Tuning an antibody Fv against a molybdopterin synthase sulfur carrier subunit

The target was the molybdopterin synthase sulfur carrier subunit from Candidatus Marsarchaeota group 2. Its binding site consisted mostly of loops, with many charged side chains and a small hydrophobic patch.

Target sequence: MTRQVFVLRVKTKTLGWLRQNGANQEVVELDDRATLIKALRTVFNQSVLERIVRNGRISNQVIVLVNGVDANLIGGLDAELKDGDELTLIPVVHGG

Starting Fv: VH: EVQLVESGGGLVKPGGSLRLSCAASGFIFSDSYMHWVRQTPEKRLEWVATIAEFGGKTYFPDSVKGRFTISRDNAKNSLYLQMNSLRAEDTAVYYCARSTYPENNSYPEVITVWGQGTTVTVSS VL: DIVMTQTPLSLSVTPGQPASISCKSSQRLVRSNGITYLNWYLQKPGQSPQLLIYYVSNRASGVPDRFSGSGSGTDFTLKISRVEAEDVGVYYCMQDVTRLYTFGGGTKVEIK

This is the structural model for those sequences.
């Protein structure tokens, strides 16, 4: 018997190539202490995750917003999530 | 086998500084919150510092806030505690500790793995 | 800070007899997920602390079933149904309801 308790419901929106490679989940259920990295691991398979997360940081080819705020301003991959938060993942269009 | 090995303890005068290290092995270091917990000569356990998986968040009790800094180097599987403005009450055995999930994501992570400790003595 | 108060400070127990340790917190340790964030650690002589019970009543891996935890709200209890020589050490309760962790003062258990 599995006792999984999910307290946080986080909405995810993906654009561009992230939509094609990401899960179709608009709502992700997470632990009440979940961080951005845990949400990303839940939504994306390993191959897509490796394009989003590079060298322990959010890749410069992706913008990750938490409720419209750049995740790098609130702890990056360690940003703590709250119930009802919205994650938006946007590819960098110029390709750097 | 998971191992946490602390080093850098020693004798230091009040007001001095000391840097502790913790070498981690046997697990993916960047997947874990890491902690420093100290044990006083009276055998009380006191949490000292916590650092998130990538160093983007740190946490301290008021007793050490502003004096202690926690950091990690995920490439070297190493955790650090920089202790400044040391006081006699900072005398303790300092443990490096790791949070893990006790059952395959059935419960939140909890502090489960502790090193052997390194002794810090702050005395004139 | 959440204050954790343990009683008694020490126990001297005849082998094979039960033991009971109380831990009281200055505020409730439950979060909206329904989990109560109260853990128990044992430090045997000469060893580092080890997790014994997590989230009130769950035994850590390898912990014998003679150990049981219970409680709710602010009042928690660790019971050892039949104390053995290997159970000697100091028992600590700990809360991790937030990222500002606190421990109880410890209860020393000895064999008499």
């Amino acid at each position: 018997m599995t006792r999984q308790v999910f307290v946080l419901r986080v909405k995810t929106k993906t654009l561009g190539w992230l939509r094609q490679n990401g899960a179709n989940q608009e709502v992700v259920e997470l632990d009440d202490r979940a961080t951005l990295i845990k949400a990303l691991r839940t939504v994306f398979n390993q191959s897509v995750l490796e394009r989003i997360v590079r060298n322990g940081r959010i890749s410069n080819q992706v913008i990750v917003l938490v409720n419209g705020v750049d995740a790098n301003l609130i702890g990056g991959l360690d940003a703590e999530l709250k119930d009802g938060d919205e994650l938006t993942l946007i590819p960098v269009v110029h390709g750097g | 086998e998971v191992q946490l090995v602390e080093s850098g303890g020693g004798l230091v005068k009040p007001g001095g500084s000391l840097r502790l290290s913790c070498a981690a092995s046997g697990f993916i270091f960047s997947d874990s919150y890491m902690h420093w917990v100290r044990q006083t000569p009276e055998k009380r356990l006191e949490w000292v510092a916590t650092i998130a998986e990538f160093g983007g968040k740190t946490y301290f009790p008021d007793s050490v806030k502003g004096r202690f800094t926690i950091s990690r180097d995920n490439a070297k599987n190493s955790l650090y505690l920089q202790m400044n403005s040391l006081r006699a009450e900072d005398t303790a055995v300092y443990y490096c500790a790791r949070s893990t999930y006790p059952e395959n994501n059935s419960y939140p992570e909890v502090i489960t793995v502790w090193g052997q400790g390194t002794t810090v003595t702050v005395s004139s | 800070d959440i204050v954790m108060t343990q009683t008694p400070l020490s126990l001297s127990v005849t082998p094979g007899q039960p033991a009971s340790i109380s831990c009281k917190s200055s505020q409730r340790l439950v979060r909206s997920n329904g989990i109560t964030y109260l853990n128990w650690y044992l430090q045997k002589p000469g060893q580092s602390p080890q997790l014994l019970i997590y989230y009130v009543s769950n035994r850590a891996s390898g912990v014998p079933d003679r150990f049981s935890g219970s409680g709710s709200g602010t009042d928690f209890t660790l019971k050892i149904s039949r104390v053995e020589a290997e159970d000697v050490g100091v028992y600590y309760c700990m809360q991790d309801v937030t990222r500002l962790y606190t421990f109880g003062g410890g209860t020393k258990v000895e064999i008499k």

All structures and changes in binding below were computed, and none was checked by experiment. H: and L: mark the binder's heavy and light chains, numbered sequentially, and unprefixed residues are the target's. Each candidate was built on the best design so far, the baseline.

1. Per the predictions, H:serine 30 to glutamine, H:lysine 57 to tyrosine, L:serine 32 to glutamate and L:tyrosine 37 to phenylalanine appeared to compromise binding. Lacking the hydroxyl, L:Phe37 still lay against Arg33 but lost the hydrogen bond to Asp32, and H:Tyr59 lost its bond to Glu80. These losses may have outweighed a new hydrogen bond from H:Tyr57 to the Ile74 backbone and a salt bridge from H:Glu53 to Lys38.

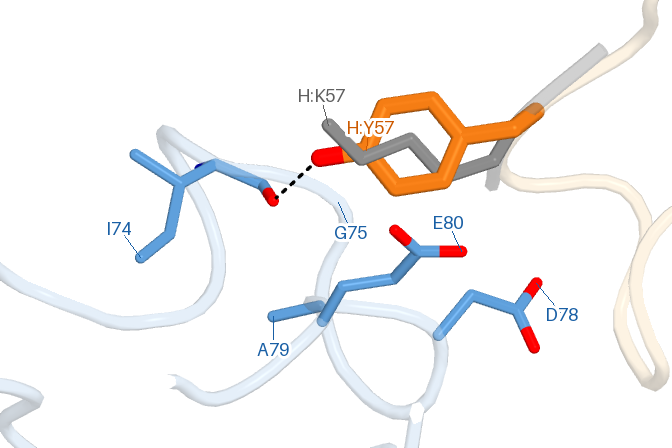
H:lysine 57 to tyrosine near Ile74, Gly75 and Asp78, with the old side chain gray, the new one orange and target residues blue. Only one of the repeated predictions is pictured each time, with dashes for its possible hydrogen bonds; the discussion ignores those that don't recur across predictions.

2. The set H:glutamate 53 to aspartate, H:phenylalanine 54 to arginine, H:glycine 56 to valine and H:glutamate 109 to arginine greatly underperformed the baseline in modelling. H:Phe54 had covered the patch formed by the target's Ile37, Gly56 and Leu77, probably a poor home for a charge. No reliable pose emerged, so the new contacts were unknown.

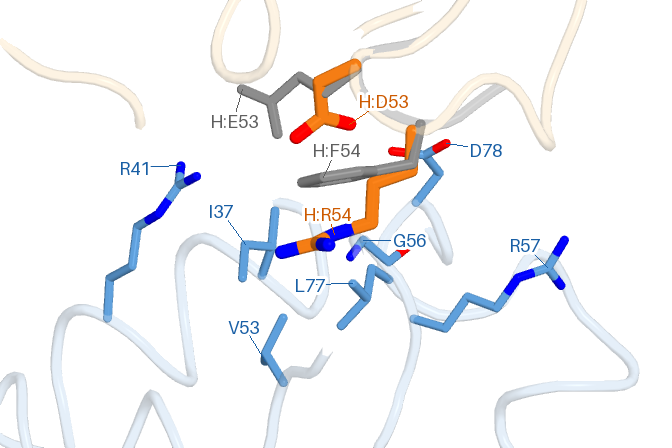
H:phenylalanine 54 to arginine and H:glutamate 53 to aspartate, overlaid on the earlier pose near Ile37, Leu77 and Asp78.

3. For H:phenylalanine 54 to serine, H:glycine 56 to arginine and H:lysine 57 to histidine, the computed result was a large loss of binding. All three original residues had contacted Asp78. The variant could not be placed with confidence, but serine was plausibly too small and polar to replace the ring.

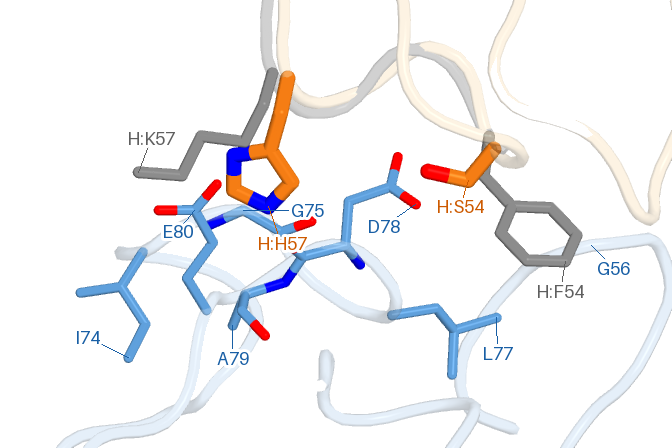
H:phenylalanine 54 to serine and H:lysine 57 to histidine, overlaid on the earlier pose near Leu77 and Asp78.

4. Given H:phenylalanine 54 to isoleucine, H:tyrosine 59 to arginine and H:serine 106 to arginine, predicted binding dropped sharply. The pose was uncertain. Isoleucine preserved hydrophobicity but not the flat ring, the hydroxyl that bonded Glu80 was gone, and H:Arg106 may have repelled Arg3, which the serine had touched.

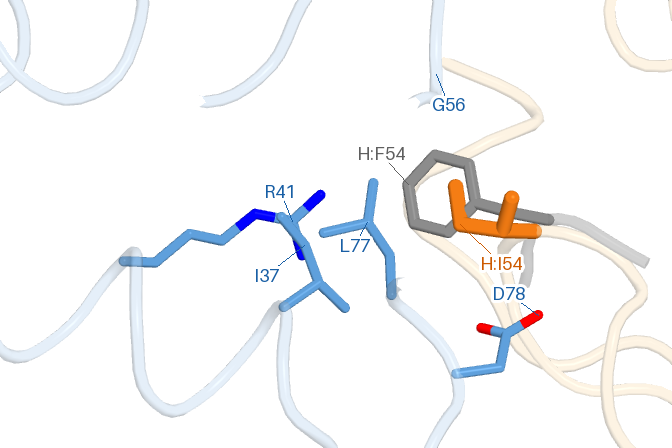
H:phenylalanine 54 to isoleucine near Ile37 and Leu77.

5. In silico, H:asparagine 104 to threonine, H:serine 106 to tyrosine and L:arginine 99 to threonine lowered affinity greatly. L:Arg99 had formed a salt bridge with Glu80, which threonine could not reproduce. Tyrosine may also have crowded Arg3, though there was no dependable structure to check.

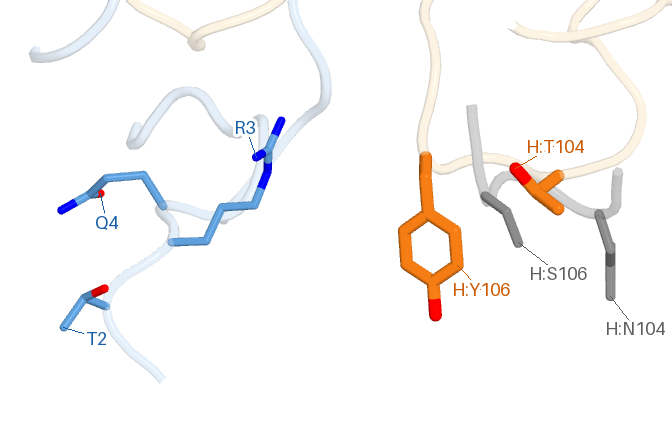
H:serine 106 to tyrosine and H:asparagine 104 to threonine near Thr2, Arg3 and Gln4.

6. Against the baseline, H:alanine 52 to serine, H:threonine 100 to glycine and H:asparagine 104 to aspartate were predicted to bind more weakly. Only H:Ala52 had made a steady contact, against Asp78. The new pose was unresolved, leaving the loss unexplained, although glycine might have loosened CDR-H3.

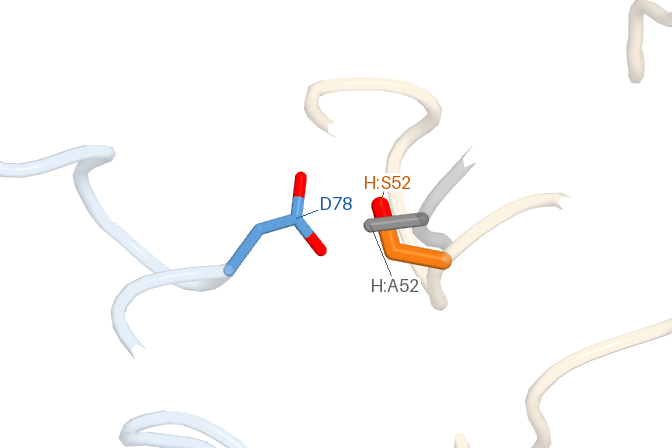
H:alanine 52 to serine beside Asp78.

7. According to the modelling, H:phenylalanine 54 to valine, H:tyrosine 107 to glutamine and L:arginine 99 to tyrosine appeared to compromise binding severely. No convincing complex emerged. H:Tyr107 had only grazed Arg3, so the likelier causes were losing the ring over Ile37 and Leu77 and the charge facing Glu80.

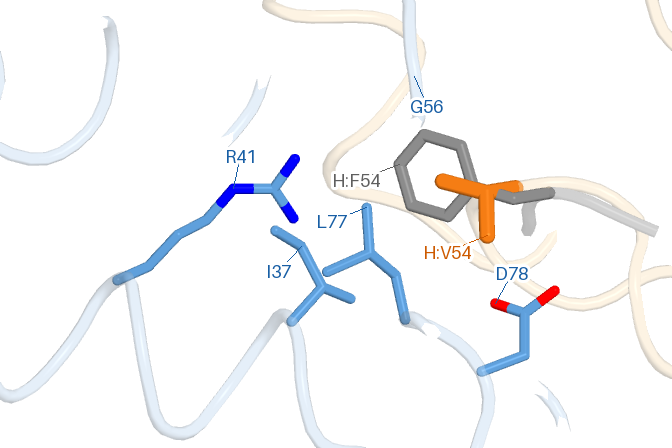
H:phenylalanine 54 to valine near Ile37 and Leu77.

8. The set H:glutamate 53 to aspartate, H:glycine 55 to histidine and L:arginine 31 to alanine fell far short of the baseline in predicted binding. Alanine could not keep the salt bridge to Asp32, and histidine may have distorted the turn where H:Gly55 had bonded Asp78. The pose was too uncertain to tell.

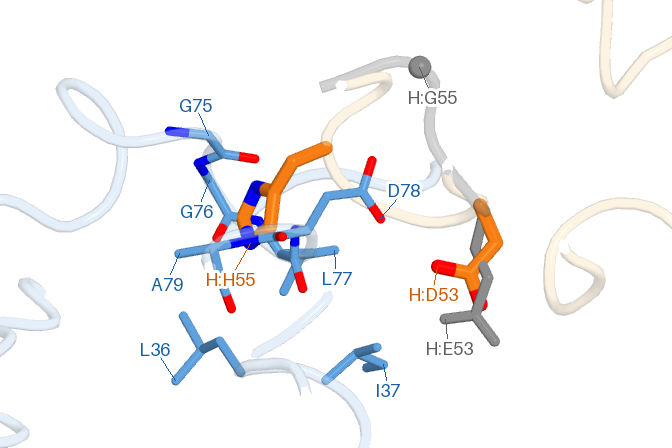
H:glutamate 53 to aspartate and H:glycine 55 to histidine, overlaid on the earlier pose near Ile37 and Asp78.

9. For H:glutamate 53 to histidine with L:valine 97 to tryptophan, the predicted result was a loss of binding. H:His53 kept the backbone bond to Asp78 and removed a nearby like charge, while L:Trp97, like valine, only brushed Arg33. Elsewhere, L:Arg31 lost its salt bridge to Asp32, which perhaps cost more than the charge relief gained.

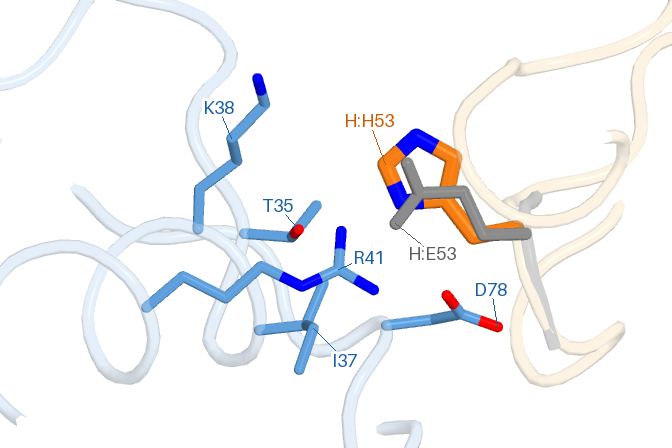
H:glutamate 53 to histidine near Thr35, Lys38 and Asp78.

10. With H:alanine 52 to glycine, H:glycine 56 to serine, H:proline 108 to valine and L:arginine 99 to tyrosine, computed binding dropped steeply. H:Ala52 and H:Gly56 had both met Asp78, and L:Arg99 had paired with Glu80. The grip on both acids may have suffered, but no trustworthy pose was found.

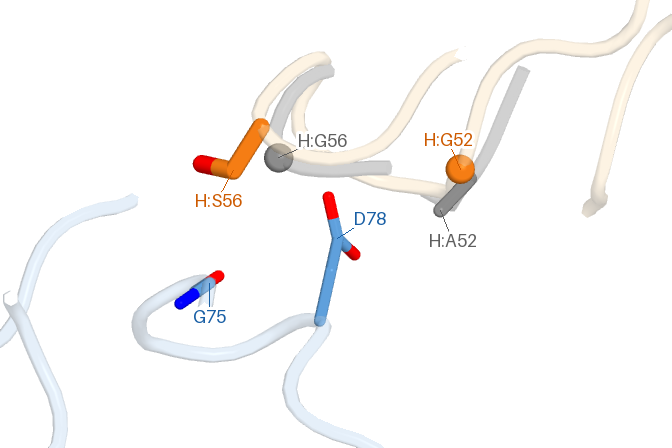
H:glycine 56 to serine and H:alanine 52 to glycine near Gly75 and Asp78.

11. In silico, H:alanine 52 to serine, L:valine 97 to leucine and L:arginine 99 to tyrosine reduced affinity greatly. The pose was again unreliable. Every candidate lacking L:Arg99 had fared badly, suggesting that its bridge to Glu80 was worth its closeness to the positive Arg33, though it was never changed alone.

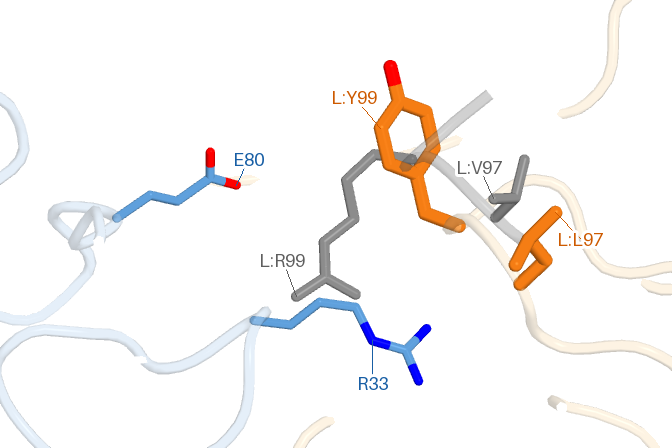
L:arginine 99 to tyrosine and L:valine 97 to leucine near Arg33 and Glu80.

12. Compared with the baseline, H:serine 30 to arginine with H:tyrosine 101 to threonine was predicted to bind more strongly. Neither new residue touched the target steadily, and H:Tyr101 had only skimmed Asp31 and Lys38, so the contacts did not explain the gain. Both substitutions were kept, the first changes to the baseline.

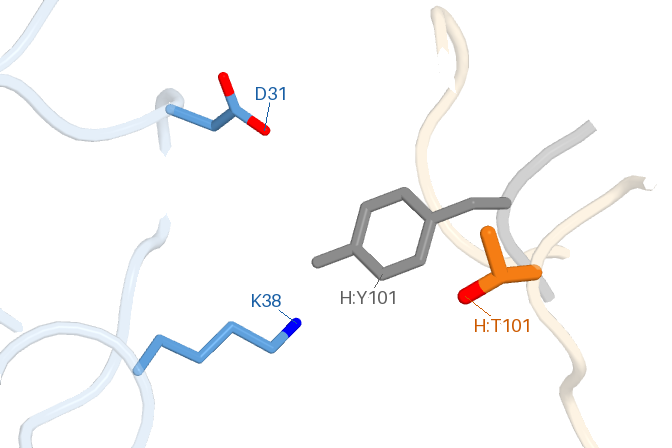
H:tyrosine 101 to threonine near the target's Asp31 and Lys38.

13. Per the predictions, H:arginine 30 to aspartate, H:alanine 52 to serine, H:proline 102 to isoleucine and L:isoleucine 35 to glycine appeared to boost binding. Where arginine had made no steady contact, H:Asp30 offered Arg41 an opposite charge, forming a salt bridge and a backbone hydrogen bond. H:Ser52 stayed against Asp78 and added a hydrogen bond. H:Ile102 made no lasting contact, and L:Gly35 grazed Val5 and Phe6. The new polar bonds plausibly outweighed a few lost contacts, but H:Ser52 had also appeared in two losing candidates, so the credit belonged to the set. All four were carried forward.

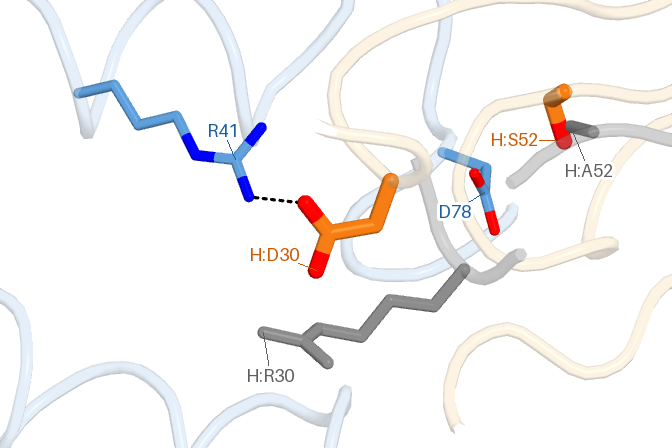
H:alanine 52 to serine and H:arginine 30 to aspartate with Asp78 and Arg41.

14. The set H:glycine 56 to serine, H:lysine 57 to asparagine, H:proline 108 to valine and L:glycine 35 to isoleucine badly underperformed the baseline in modelling. H:Ser56 and H:Asn57 added hydrogen bonds to Asp78, and L:Ile35 met Val5. However, this baseline's bonds from H:Lys57 to Ile74 and from L:Asn33 to Val5 disappeared, as did the packing of H:Pro108 against Phe6, Asp32 and Arg33. Extra bonds at Asp78 apparently could not compensate.

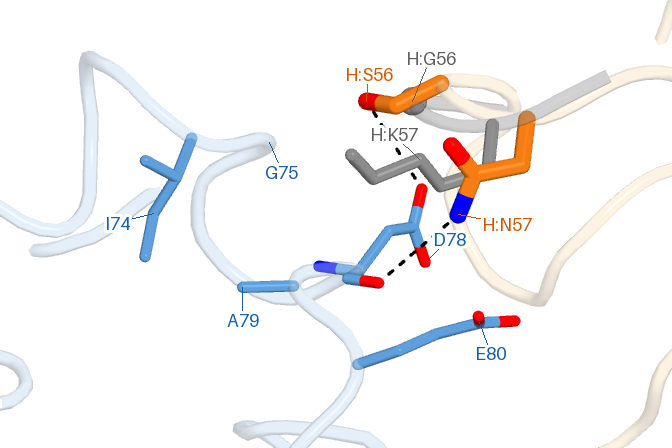
H:lysine 57 to asparagine and H:glycine 56 to serine near Ile74 and Asp78.

15. For H:threonine 101 to glutamate with L:glycine 35 to isoleucine, the computed result was a large loss of binding. In this baseline H:Thr101 rested against the target's Asp31, whereas glutamate hardly touched it, possibly because the two acids repelled. L:Ile35 found no steady partner, and H:Tyr107 and H:Pro108 both came off Phe6.

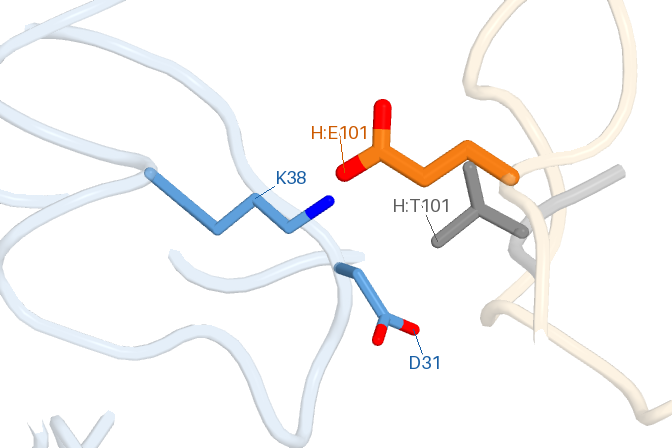
H:threonine 101 to glutamate near the target's Asp31 and Lys38.

16. Given H:glutamate 103 to leucine, H:isoleucine 111 to glutamate and L:threonine 98 to serine, predicted binding rose. H:Glu103 had lacked a steady contact, but leucine settled against the target's Val7, Glu29, Leu30 and Asp31, and H:Ser106 gained a hydrogen bond to Glu29. A nonpolar side chain probably suited this partly hydrophobic, acid-flanked surface better than another acid. The other two substitutions left their own contacts unchanged, though their effects were not isolated, and H:Tyr107 and H:Pro108 gave up some packing. All three substitutions joined the baseline.

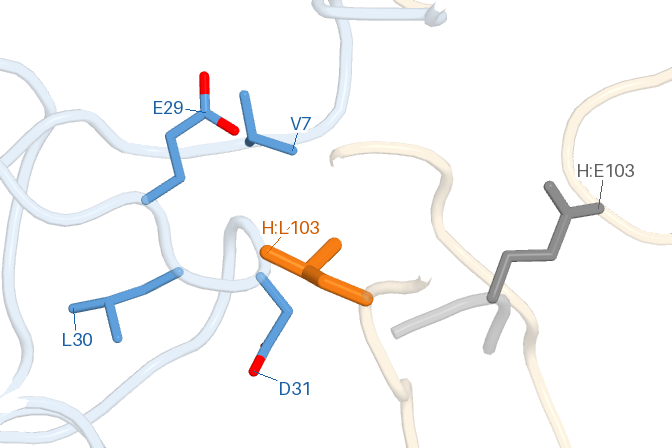
H:glutamate 103 to leucine near the target's Val7, Glu29, Leu30 and Asp31, with the old binder overlaid on the new pose.

17. In silico, L:glycine 35 to valine with L:tyrosine 101 to serine lowered affinity. Both positions had touched the target only lightly, so the effect may have been indirect. L:Tyr37 came off Phe6, and the hydrogen bonds from H:Lys57 to Ile74 and from H:Tyr59 to Glu80 were lost.

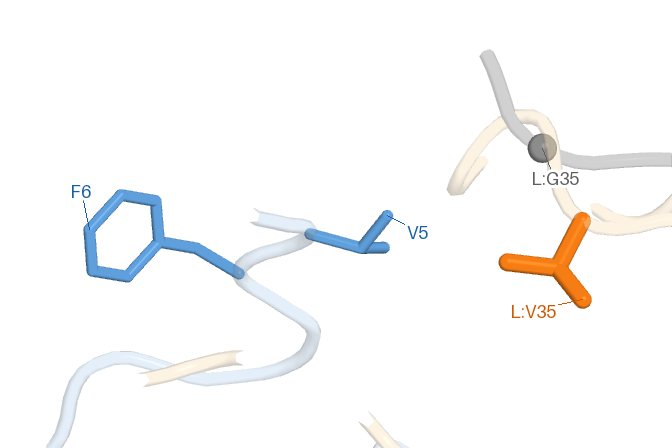
L:glycine 35 to valine near Val5 and Phe6.

18. Against the baseline, H:asparagine 105 to tyrosine, H:tyrosine 107 to valine, L:arginine 31 to histidine and L:aspartate 96 to leucine were predicted to bind far more weakly. H:Tyr105 reached Val7 and L:Leu96 kept the backbone bond to Arg33. The damage more likely came from the largely uncharged L:His31 losing the Asp32 salt bridge, H:Val107 falling short of Arg3, and CDR-H3 releasing Glu29.

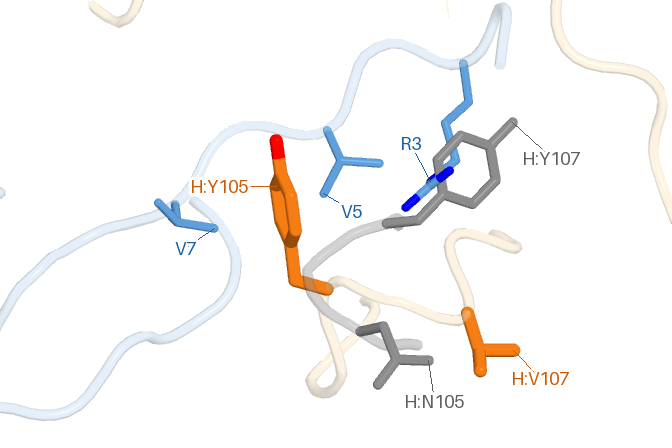
H:asparagine 105 to tyrosine and H:tyrosine 107 to valine near Arg3 and Val7, with the old binder overlaid on the new pose.

The best design was candidate 16, predicted to bind far better than the start and modelled with a confident interface. It carried H:Asp30, H:Ser52, H:Thr101, H:Ile102, H:Leu103, H:Glu111, L:Gly35 and L:Ser98.

Final Fv: VH: EVQLVESGGGLVKPGGSLRLSCAASGFIFDDSYMHWVRQTPEKRLEWVATISEFGGKTYFPDSVKGRFTISRDNAKNSLYLQMNSLRAEDTAVYYCARSTTILNNSYPEVETVWGQGTTVTVSS VL: DIVMTQTPLSLSVTPGQPASISCKSSQRLVRSNGGTYLNWYLQKPGQSPQLLIYYVSNRASGVPDRFSGSGSGTDFTLKISRVEAEDVGVYYCMQDVSRLYTFGGGTKVEIK

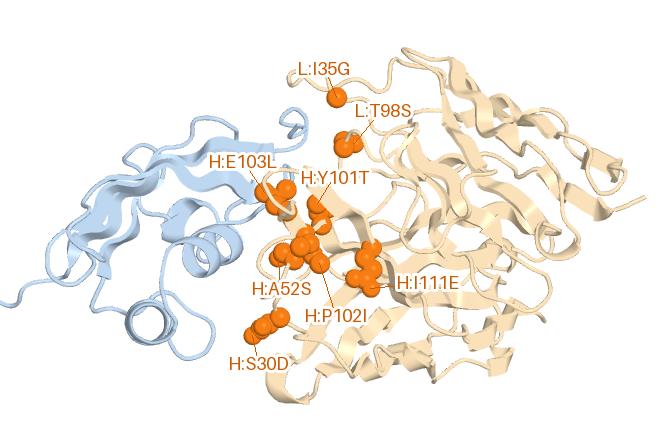
The final complex, with the target pale blue, the binder pale orange and side chains that differ from the start as orange spheres.

Overall, the predictions favored a compact CDR-H2 turn around Asp78, with small residues at H:Ser52, H:Gly55 and H:Gly56, and the aromatic H:Phe54 over Ile37 and Leu77. Around it they favored complementary charges: H:Asp30 and H:Asp31 for Arg41, L:Arg31 for Asp32, and L:Arg99 for Glu80. Tyrosine hydrogen bonds reinforced these, from L:Tyr37 to Asp32 and from H:Tyr33 and H:Tyr59 to Glu80. In CDR-H3 they preferred the small, neutral H:Thr101 and the hydrophobic H:Leu103.

Since substitutions always came in groups, the cautions were inferences too. The predictions argued against replacing H:Phe54, either of those light-chain arginines or the CDR-H2 glycines, against enlarging L:Gly35, and against placing an acid beside the target's Asp31.